Nanobody mutations against an MmcQ/YjbR family protein

The starting design was a 118-residue nanobody, modelled with all three CDR loops against an MmcQ/YjbR family DNA-binding protein from Bacteroidales. Nothing was measured in a lab: the structures were computed, and each effect was judged by how a prediction model rated the interface. Numbering runs sequentially along each chain, not by an antibody scheme.

Target: MNIEDVRYYALGLGDVTEDMFAENWLSFRVGGKWFLLVWLESPEPRVAVKLPPEVGLELRERYPGVQPAYHMNKSHWNDLYLERLGDGFIREQIARSYRLVSDSLPKRGNRENGKGRT

Starting nanobody: QVQLQESGGGLVQAGGSLRLSCAASGYTISNSVVGWYRQAPGKEREFVAAIFVGGGTNYADSVKGRFTISRDNAKNTVYLQMNSLKPEDTAVYYCAAVDQVYTGTEYWGQGTQVTVSS

Structure prediction before any mutation:
């Protein structure tokens, strides 16, 4: 998968917004919260996803293409090296991150939060 | 209750220096990606600098080499050292923090005015 493939997959997960952060990061949010981050200046293509700490630890031990996130909290965030991992595995971890963040959102009434829209 | 409070703004002559502070209360700033943004009258808010959880930094091209972002975890504070100030640096400066561990919530300060006279 390349970055465009990742972008396309992430936007298809539902209620996902895409925005530029710090001029060189592409961020993907559900309910306003980050679940997928892309450093556009990375020498090797990689994406950062949020996983439960125990899941991230297991994957890092099993897959050389999964590493603690260099730029984010290292217990919860993991870098997926796109050229070292299979497409299905990458999609699975993006979907896990999406669900983890989506399940953490406050229930009912938060969909119409007007703060920050201007 | 989480609050970010900017301070250190003011009037300075071109070529001068200021240090802005962003002090967090009710929240541990080291759990966040923290950015500085600015907005001049009649312009859109623009990115200035960011510091990531691991200590990596990024700067807008217009401030690179002149501004330095740093963090003091003991004081729960992020700084923006601004050197070689120019009239075009005149703006309201805002800090923002994105929690990387718990809620993923984005917090904003109220802003501090920086005015650079020629």
């Amino acid at each position: 998968m390349n970055i465009e493939d990742v972008r396309y997959y992430a936007l298809g997960l539902g209620d996902v917004t895409e925005d530029m952060f710090a001029e060189n990061w592409l961020s993907f949010r559900v309910g306003g919260k980050w679940f997928l981050l892309v450093w556009l200046e990375s020498p090797e293509p990689r994406v950062a996803v949020k996983l439960p700490p125990e899941v991230g630890l297991e994957l890092r031990e099993r897959y050389p293409g999964v590493q603690p996130a260099y730029h984010m909290n290292k217990s919860h965030w993991n870098d997926l090296y796109l050229e070292r991992l299979g497409d299905g595995f990458i999609r699975e971890q993006i979907a896990r991150s999406y669900r983890l963040v989506s399940d953490s959102l406050p229930k009912r009434g938060n969909r119409e939060n007007g703060k920050g829209r201007t | 209750q989480v609050q970010l409070q900017e301070s250190g703004g003011g009037l300075v002559q071109a070529g001068g220096s200021l240090r802005l502070s962003c002090a967090a209360s009710g929240y541990t700033i080291s759990n966040s990606v923290v950015g500085w943004y600015r907005q001049a009258p009649g312009k859109e808010r623009e990115f200035v600098a960011a510091i990531f959880v691991g200590g990596g930094t990024n700067y807008a091209d217009s401030v690179k080499g002149r501004f330095t972002i740093s963090r003091d975890n003991a004081k729960n504070t992020v700084y923006l050292q601004m050197n070689s100030l120019k009239p075009e640096d005149t703006a309201v400066y805002y800090c923002a923090a994105v929690d990387q561990v718990y809620t993923g919530t984005e917090y904003w300060g109220q802003g501090t005015q920086v005015t650079v006279s020629s």

The nanobody's V33 in CDR1 and F52 in CDR2 lay on a largely hydrophobic target patch formed by F21, W25, W34, H71 and M72. Framework residue F47 and CDR2's N58 met the target loop around A22. CDR3 rested V98 and Q100 on target W34, while its T105 hydrogen-bonded to target K33 and its E106 formed a salt bridge with target R29. Each mutant was built on the best design so far, called the reference, and compared with it. Mutations always refer to the nanobody.

Y102P changed a CDR3 tyrosine that only grazed target K50. The mutant scored below the reference, here the starting design. It could not be placed confidently on the target. Proline restricts the backbone and lacks an amide hydrogen, so it may have disturbed the shape of the loop.

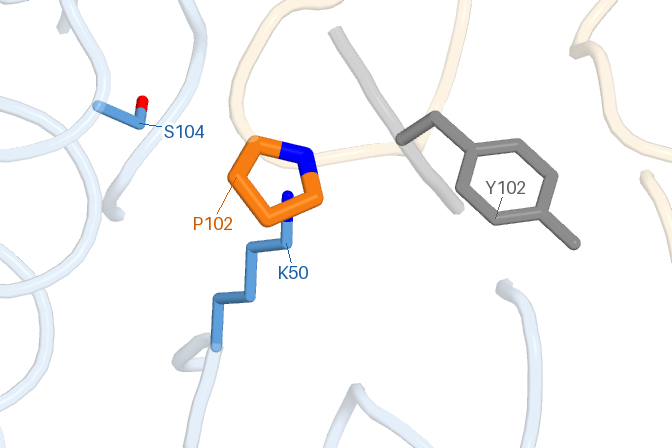
Y102P laid onto the reference pose near target K50 and S104, with the old side chain gray, the new one orange and target residues blue. Here and below, any dashes link polar atoms that lie close in one sampled model; only those that persist from model to model count as bonds in the text.

V53I lengthened a CDR2 valine that lay against target M72 and N73 and made a backbone-to-backbone hydrogen bond with target H71. This mutant was expected to be a weaker binder, and its pose was uncertain. Where two backbones meet this closely, even one extra carbon may be hard to fit.

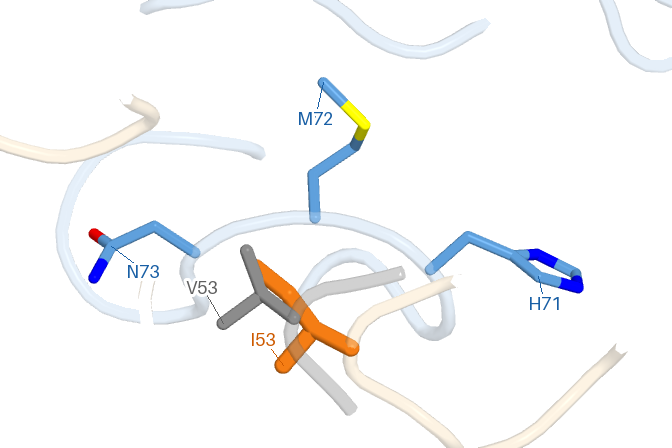
V53I with target H71, M72 and N73.

F52L replaced the ring that sat among target F21, W25, H71 and M72. The result scored far below the reference, with no dependable pose. Leucine is still hydrophobic, but it probably could not reproduce the broad, flat face that phenylalanine offered these residues.

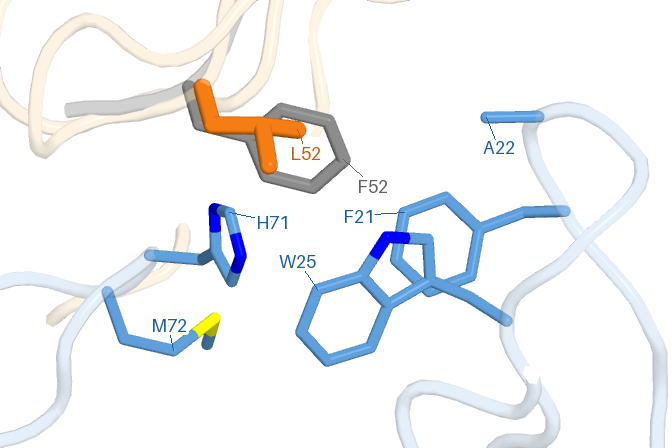
F52L amid target F21, A22, W25, H71 and M72.

N58Y altered a CDR2 asparagine that hydrogen-bonded to target N24 and to the backbone of target A22. Weaker binding was predicted, and the model settled on no clear arrangement. Tyrosine's hydroxyl sits much farther out than asparagine's amide and was unlikely to reach the same partners.

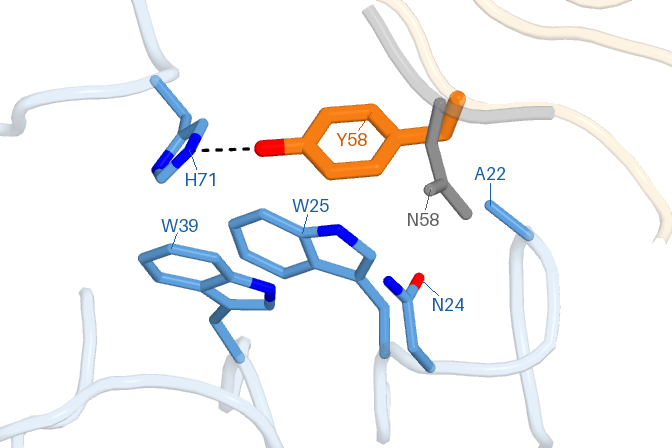
N58Y near target A22, N24, W25, W39 and H71.

N58L exchanged the same hydrogen-bonding amide for a nonpolar side chain of similar size. It scored well below the reference, again without a reliable pose. Since keeping the size did not help, the two mutants together suggested that this site depended on a short polar group.

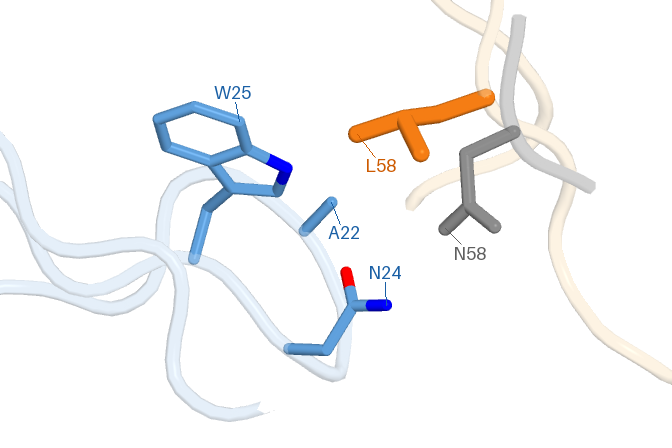
N58L beside target A22, N24 and W25.

F52Y added a hydroxyl to the ring lying on target F21, W25, H71 and M72. The mutant was expected to be a much weaker binder, and its placement was unresolved. Aromatic character alone was evidently not enough: the hydroxyl may have lacked either room or a hydrogen-bond partner.

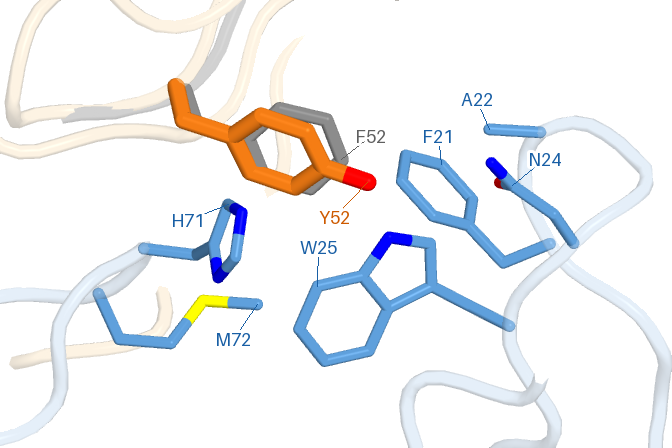
F52Y laid onto the reference pose among target F21, A22, N24, W25, H71 and M72.

G54R put a long, positive side chain on a CDR2 glycine that lightly brushed target Y70 and H71. This scored below the reference and gave no trustworthy pose. Arginine's bulk, or its charge on a loop that also carried target K74, could have been responsible.

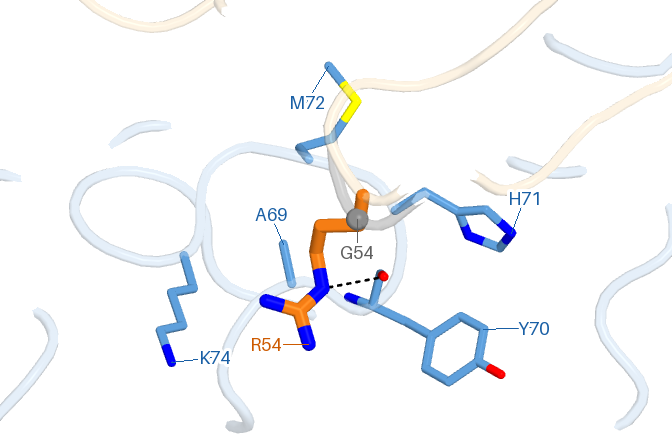
G54R near target A69, Y70, H71, M72 and K74.

T103D introduced a negative charge at a CDR3 threonine that made only marginal contact with target K33. The mutant was expected to be a much stronger binder and became the new reference. D103 still only skimmed K33, so direct contacts did not explain the gain. Attraction between aspartate and lysine, which can act across a gap, was a plausible cause.

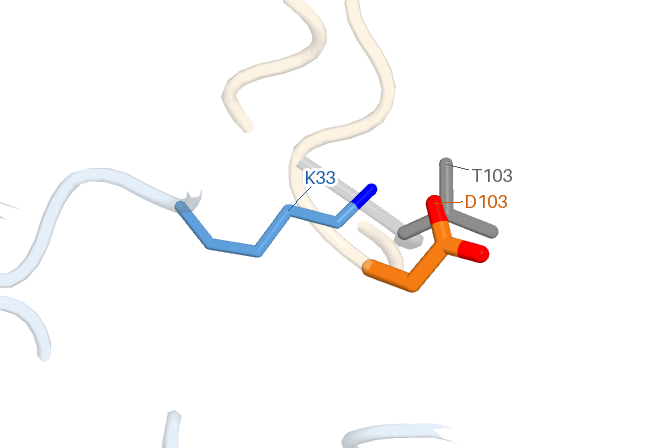
T103D beside target K33.

G104T, made with D103 in place, gave a side chain to a glycine at the edge of target K33. It scored below the reference. Yet T104 lay against target W34 and hydrogen-bonded to its backbone, and D103 formed a salt bridge with K33. Meanwhile the nanobody's Q100 lost its packing on target W77. Threonine may have forced a rearrangement of CDR3 that cost more than the new contacts returned.

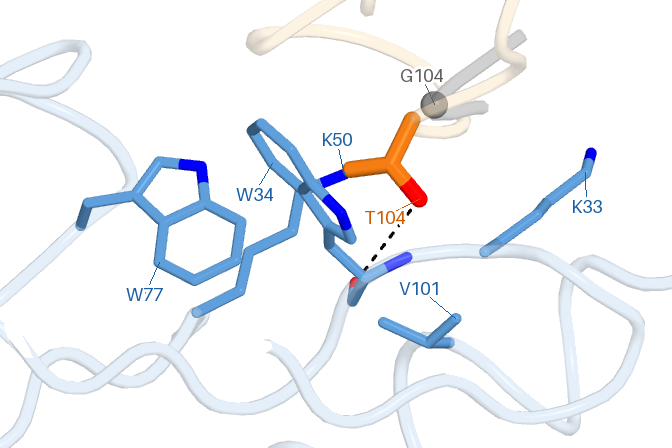
G104T with target K33, W34, K50, W77 and V101.

D103R reversed the charge of the aspartate just within reach of target K33. The prediction was for far weaker binding, with no convincing pose. Aspartate had outscored neutral threonine and now arginine too, which supported the idea that the nearby lysine favored a negative charge.

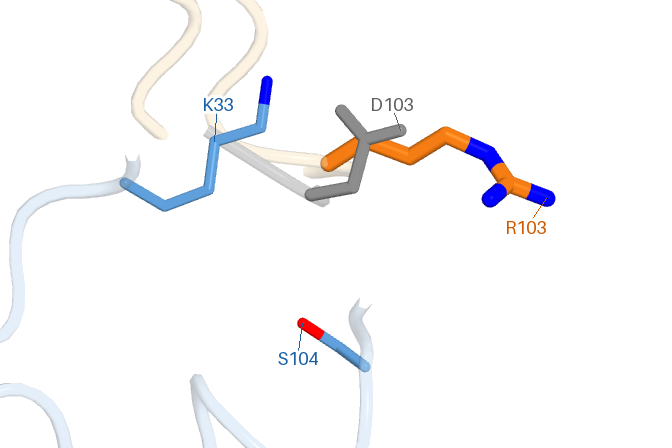
D103R near target K33 and S104.

V33I enlarged the CDR1 valine nestled against target F21, W34 and M72. The mutant scored far below the reference and could not be positioned with confidence. Isoleucine has nearly the same chemistry as valine, so its added volume was the likely problem.

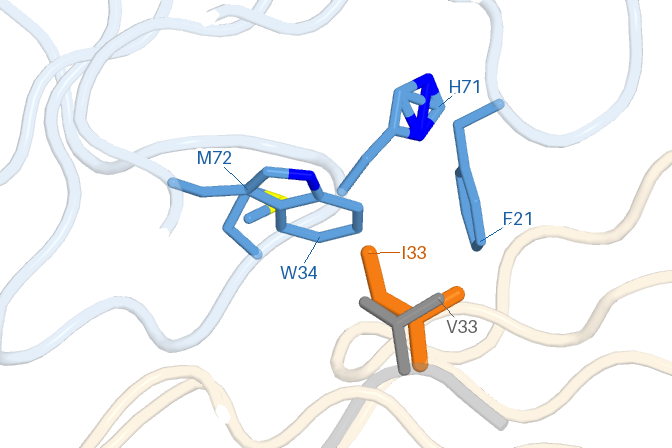
V33I among target F21, W34, H71 and M72.

F52I placed a branched aliphatic side chain where the ring met target F21, W25, H71 and M72. A much weaker binder was expected, and the pose remained in doubt. As with leucine, hydrophobicity apparently could not make up for the wrong shape.

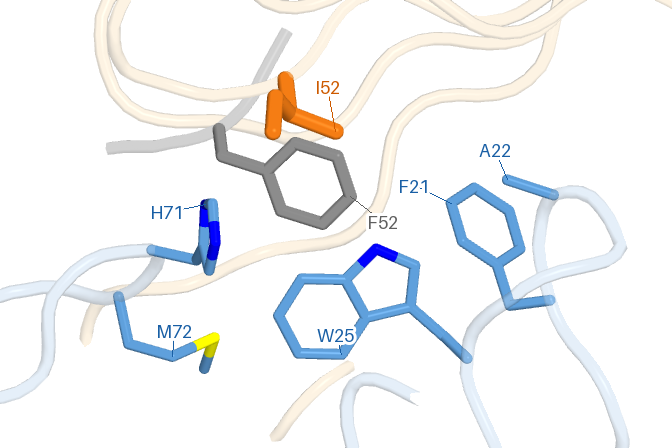
F52I amid target F21, A22, W25, H71 and M72.

G104R swapped the glycine bordering target K33 for arginine. Its score fell far below that of the reference, and no firm pose emerged. Both side chains tried here had scored below glycine, suggesting that the loop needed its small size or backbone freedom. Arginine may also have been repelled by the lysine.

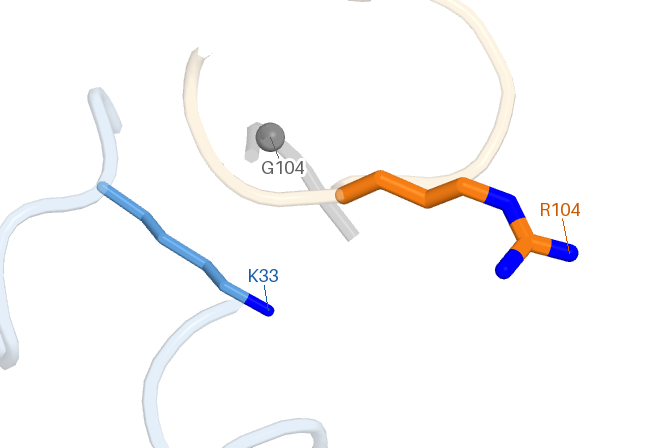
G104R next to target K33.

T105Y replaced the CDR3 threonine that hydrogen-bonded to target K33. This mutant was expected to be a far weaker binder. The tyrosine rested on target K33 and P106, but the hydrogen bond was gone. Its hydroxyl was probably carried too far out, and the ring's packing seemed a poor substitute.

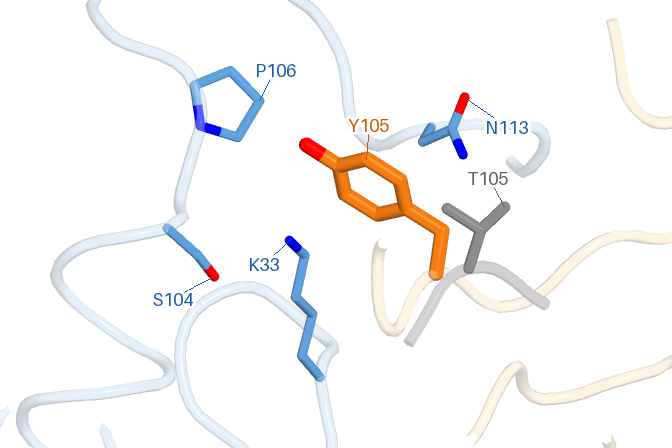
T105Y with target K33, S104, P106 and N113.

V101L changed a CDR3 valine that, in the reference, lay against target N73 and H76. It scored well below the reference, with an ambiguous placement. Leucine reaches farther and branches later than valine, so it may have fitted poorly against this target loop.

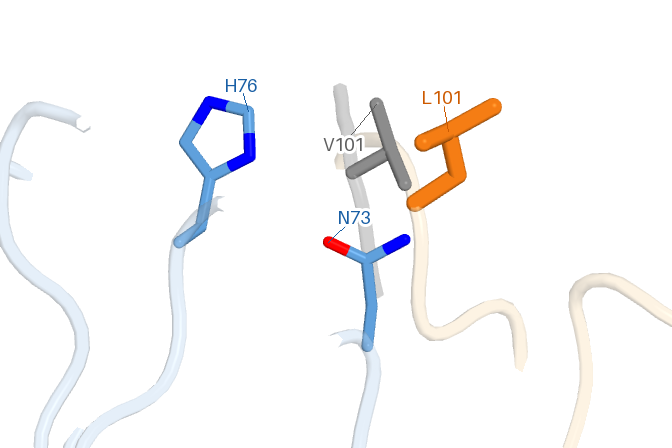
V101L beside target N73 and H76.

G54D added a short, acidic side chain to the glycine skirting target Y70 and H71. The mutant scored far above the reference and took its place, carrying both D54 and D103 forward. D54 packed against target H71 and hydrogen-bonded to it, backbone included. In CDR3, D103 gained a salt bridge with target K33. Q100 picked up a hydrogen bond to the backbone of target N73, while losing one to target W77 and its packing on target W34. Aspartate likely suited this site, where arginine had not, because its compact carboxylate could accept hydrogen bonds close by.

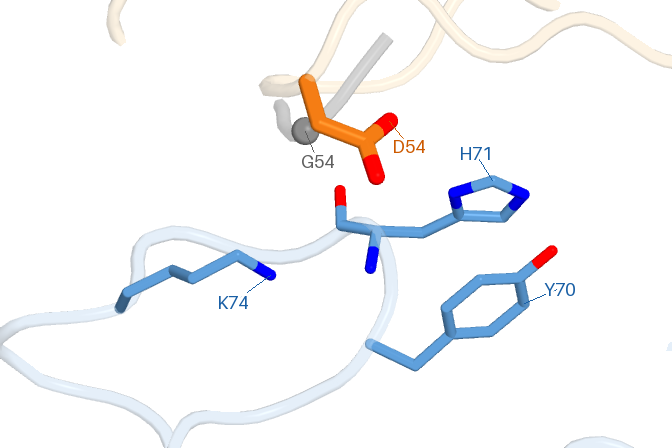
G54D with target Y70, H71 and K74.

F52S reduced the ring contacting target F21, W25, H71 and M72 to a small polar group. Binding was expected to be much weaker than for the new reference, and no credible pose was found. Serine presumably left the patch uncovered. Like leucine, isoleucine and tyrosine, it pointed to a site closely matched to phenylalanine.

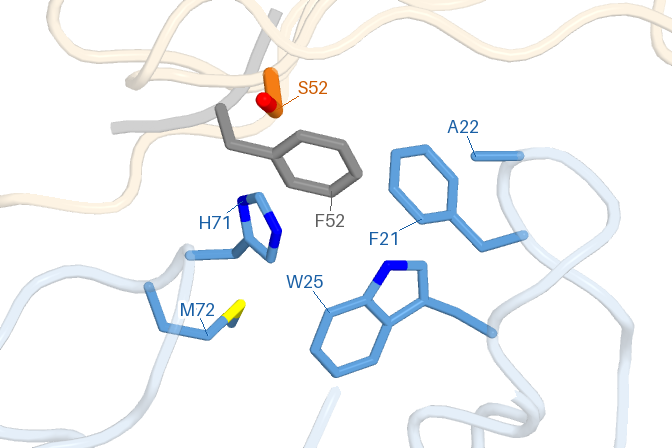
F52S amid target F21, A22, W25, H71 and M72.

V33W put a large indole in place of the valine touching target F21, W34 and M72. It scored far below the reference. Tryptophan kept those partners, reached target W25, L37 and H71, and hydrogen-bonded to the H71 backbone. The nanobody's A50 and Q100 also gained packing on target F21 and W34, respectively. However, its F52 and Q100 both lost target M72, and its V53 lost target N73. The ring probably displaced its neighbors, consistent with isoleucine's hint that there was little spare room.

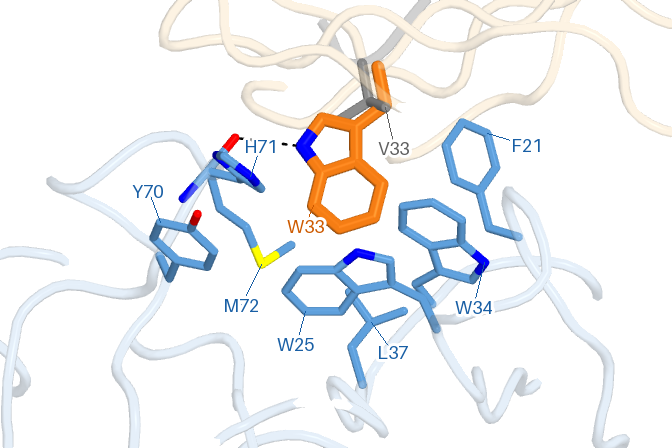
V33W among target F21, W25, W34, L37, Y70, H71 and M72.

The best design overall was T103D + G54D. It had a confidently modelled interface and was expected to be a much stronger binder than the starting nanobody.

Final nanobody: QVQLQESGGGLVQAGGSLRLSCAASGYTISNSVVGWYRQAPGKEREFVAAIFVDGGTNYADSVKGRFTISRDNAKNTVYLQMNSLKPEDTAVYYCAAVDQVYDGTEYWGQGTQVTVSS

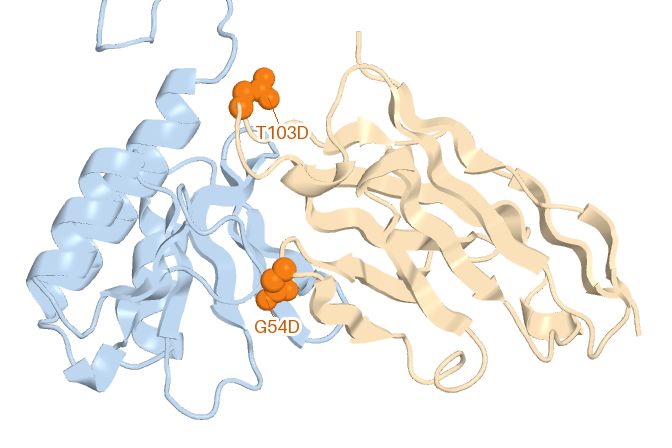
The whole final complex, with the target pale blue, the nanobody pale orange and the side chains changed by G54D + T103D as orange spheres.

For this target, the predictions favored a closely fitted hydrophobic center: nanobody F52 on target F21, W25, H71 and M72, with V33 beside it reaching target W34. Compact valines were also preferred at nanobody positions 53 and 101, along the target loop from H71 to H76. Around that center they favored short polar side chains, with N58 hydrogen-bonding to target A22 and N24, and T105 to target K33. The large gains came from aspartates at positions that had made little contact, D54 at target H71 and D103 at target K33. The nanobody's F47, V98, Q100 and E106 also contacted the target but were never mutated, nor was its D61, which ended up near the like charge of target E23.

The predictions disfavored enlarging the valines, altering the F52 ring, trading the short hydrogen-bonding residues for bulky or nonpolar ones, and putting arginine at nanobody positions 54, 103 or 104. They also favored keeping G104 and avoiding proline at 102. Added contacts were not enough on their own when they came at the expense of the existing fit.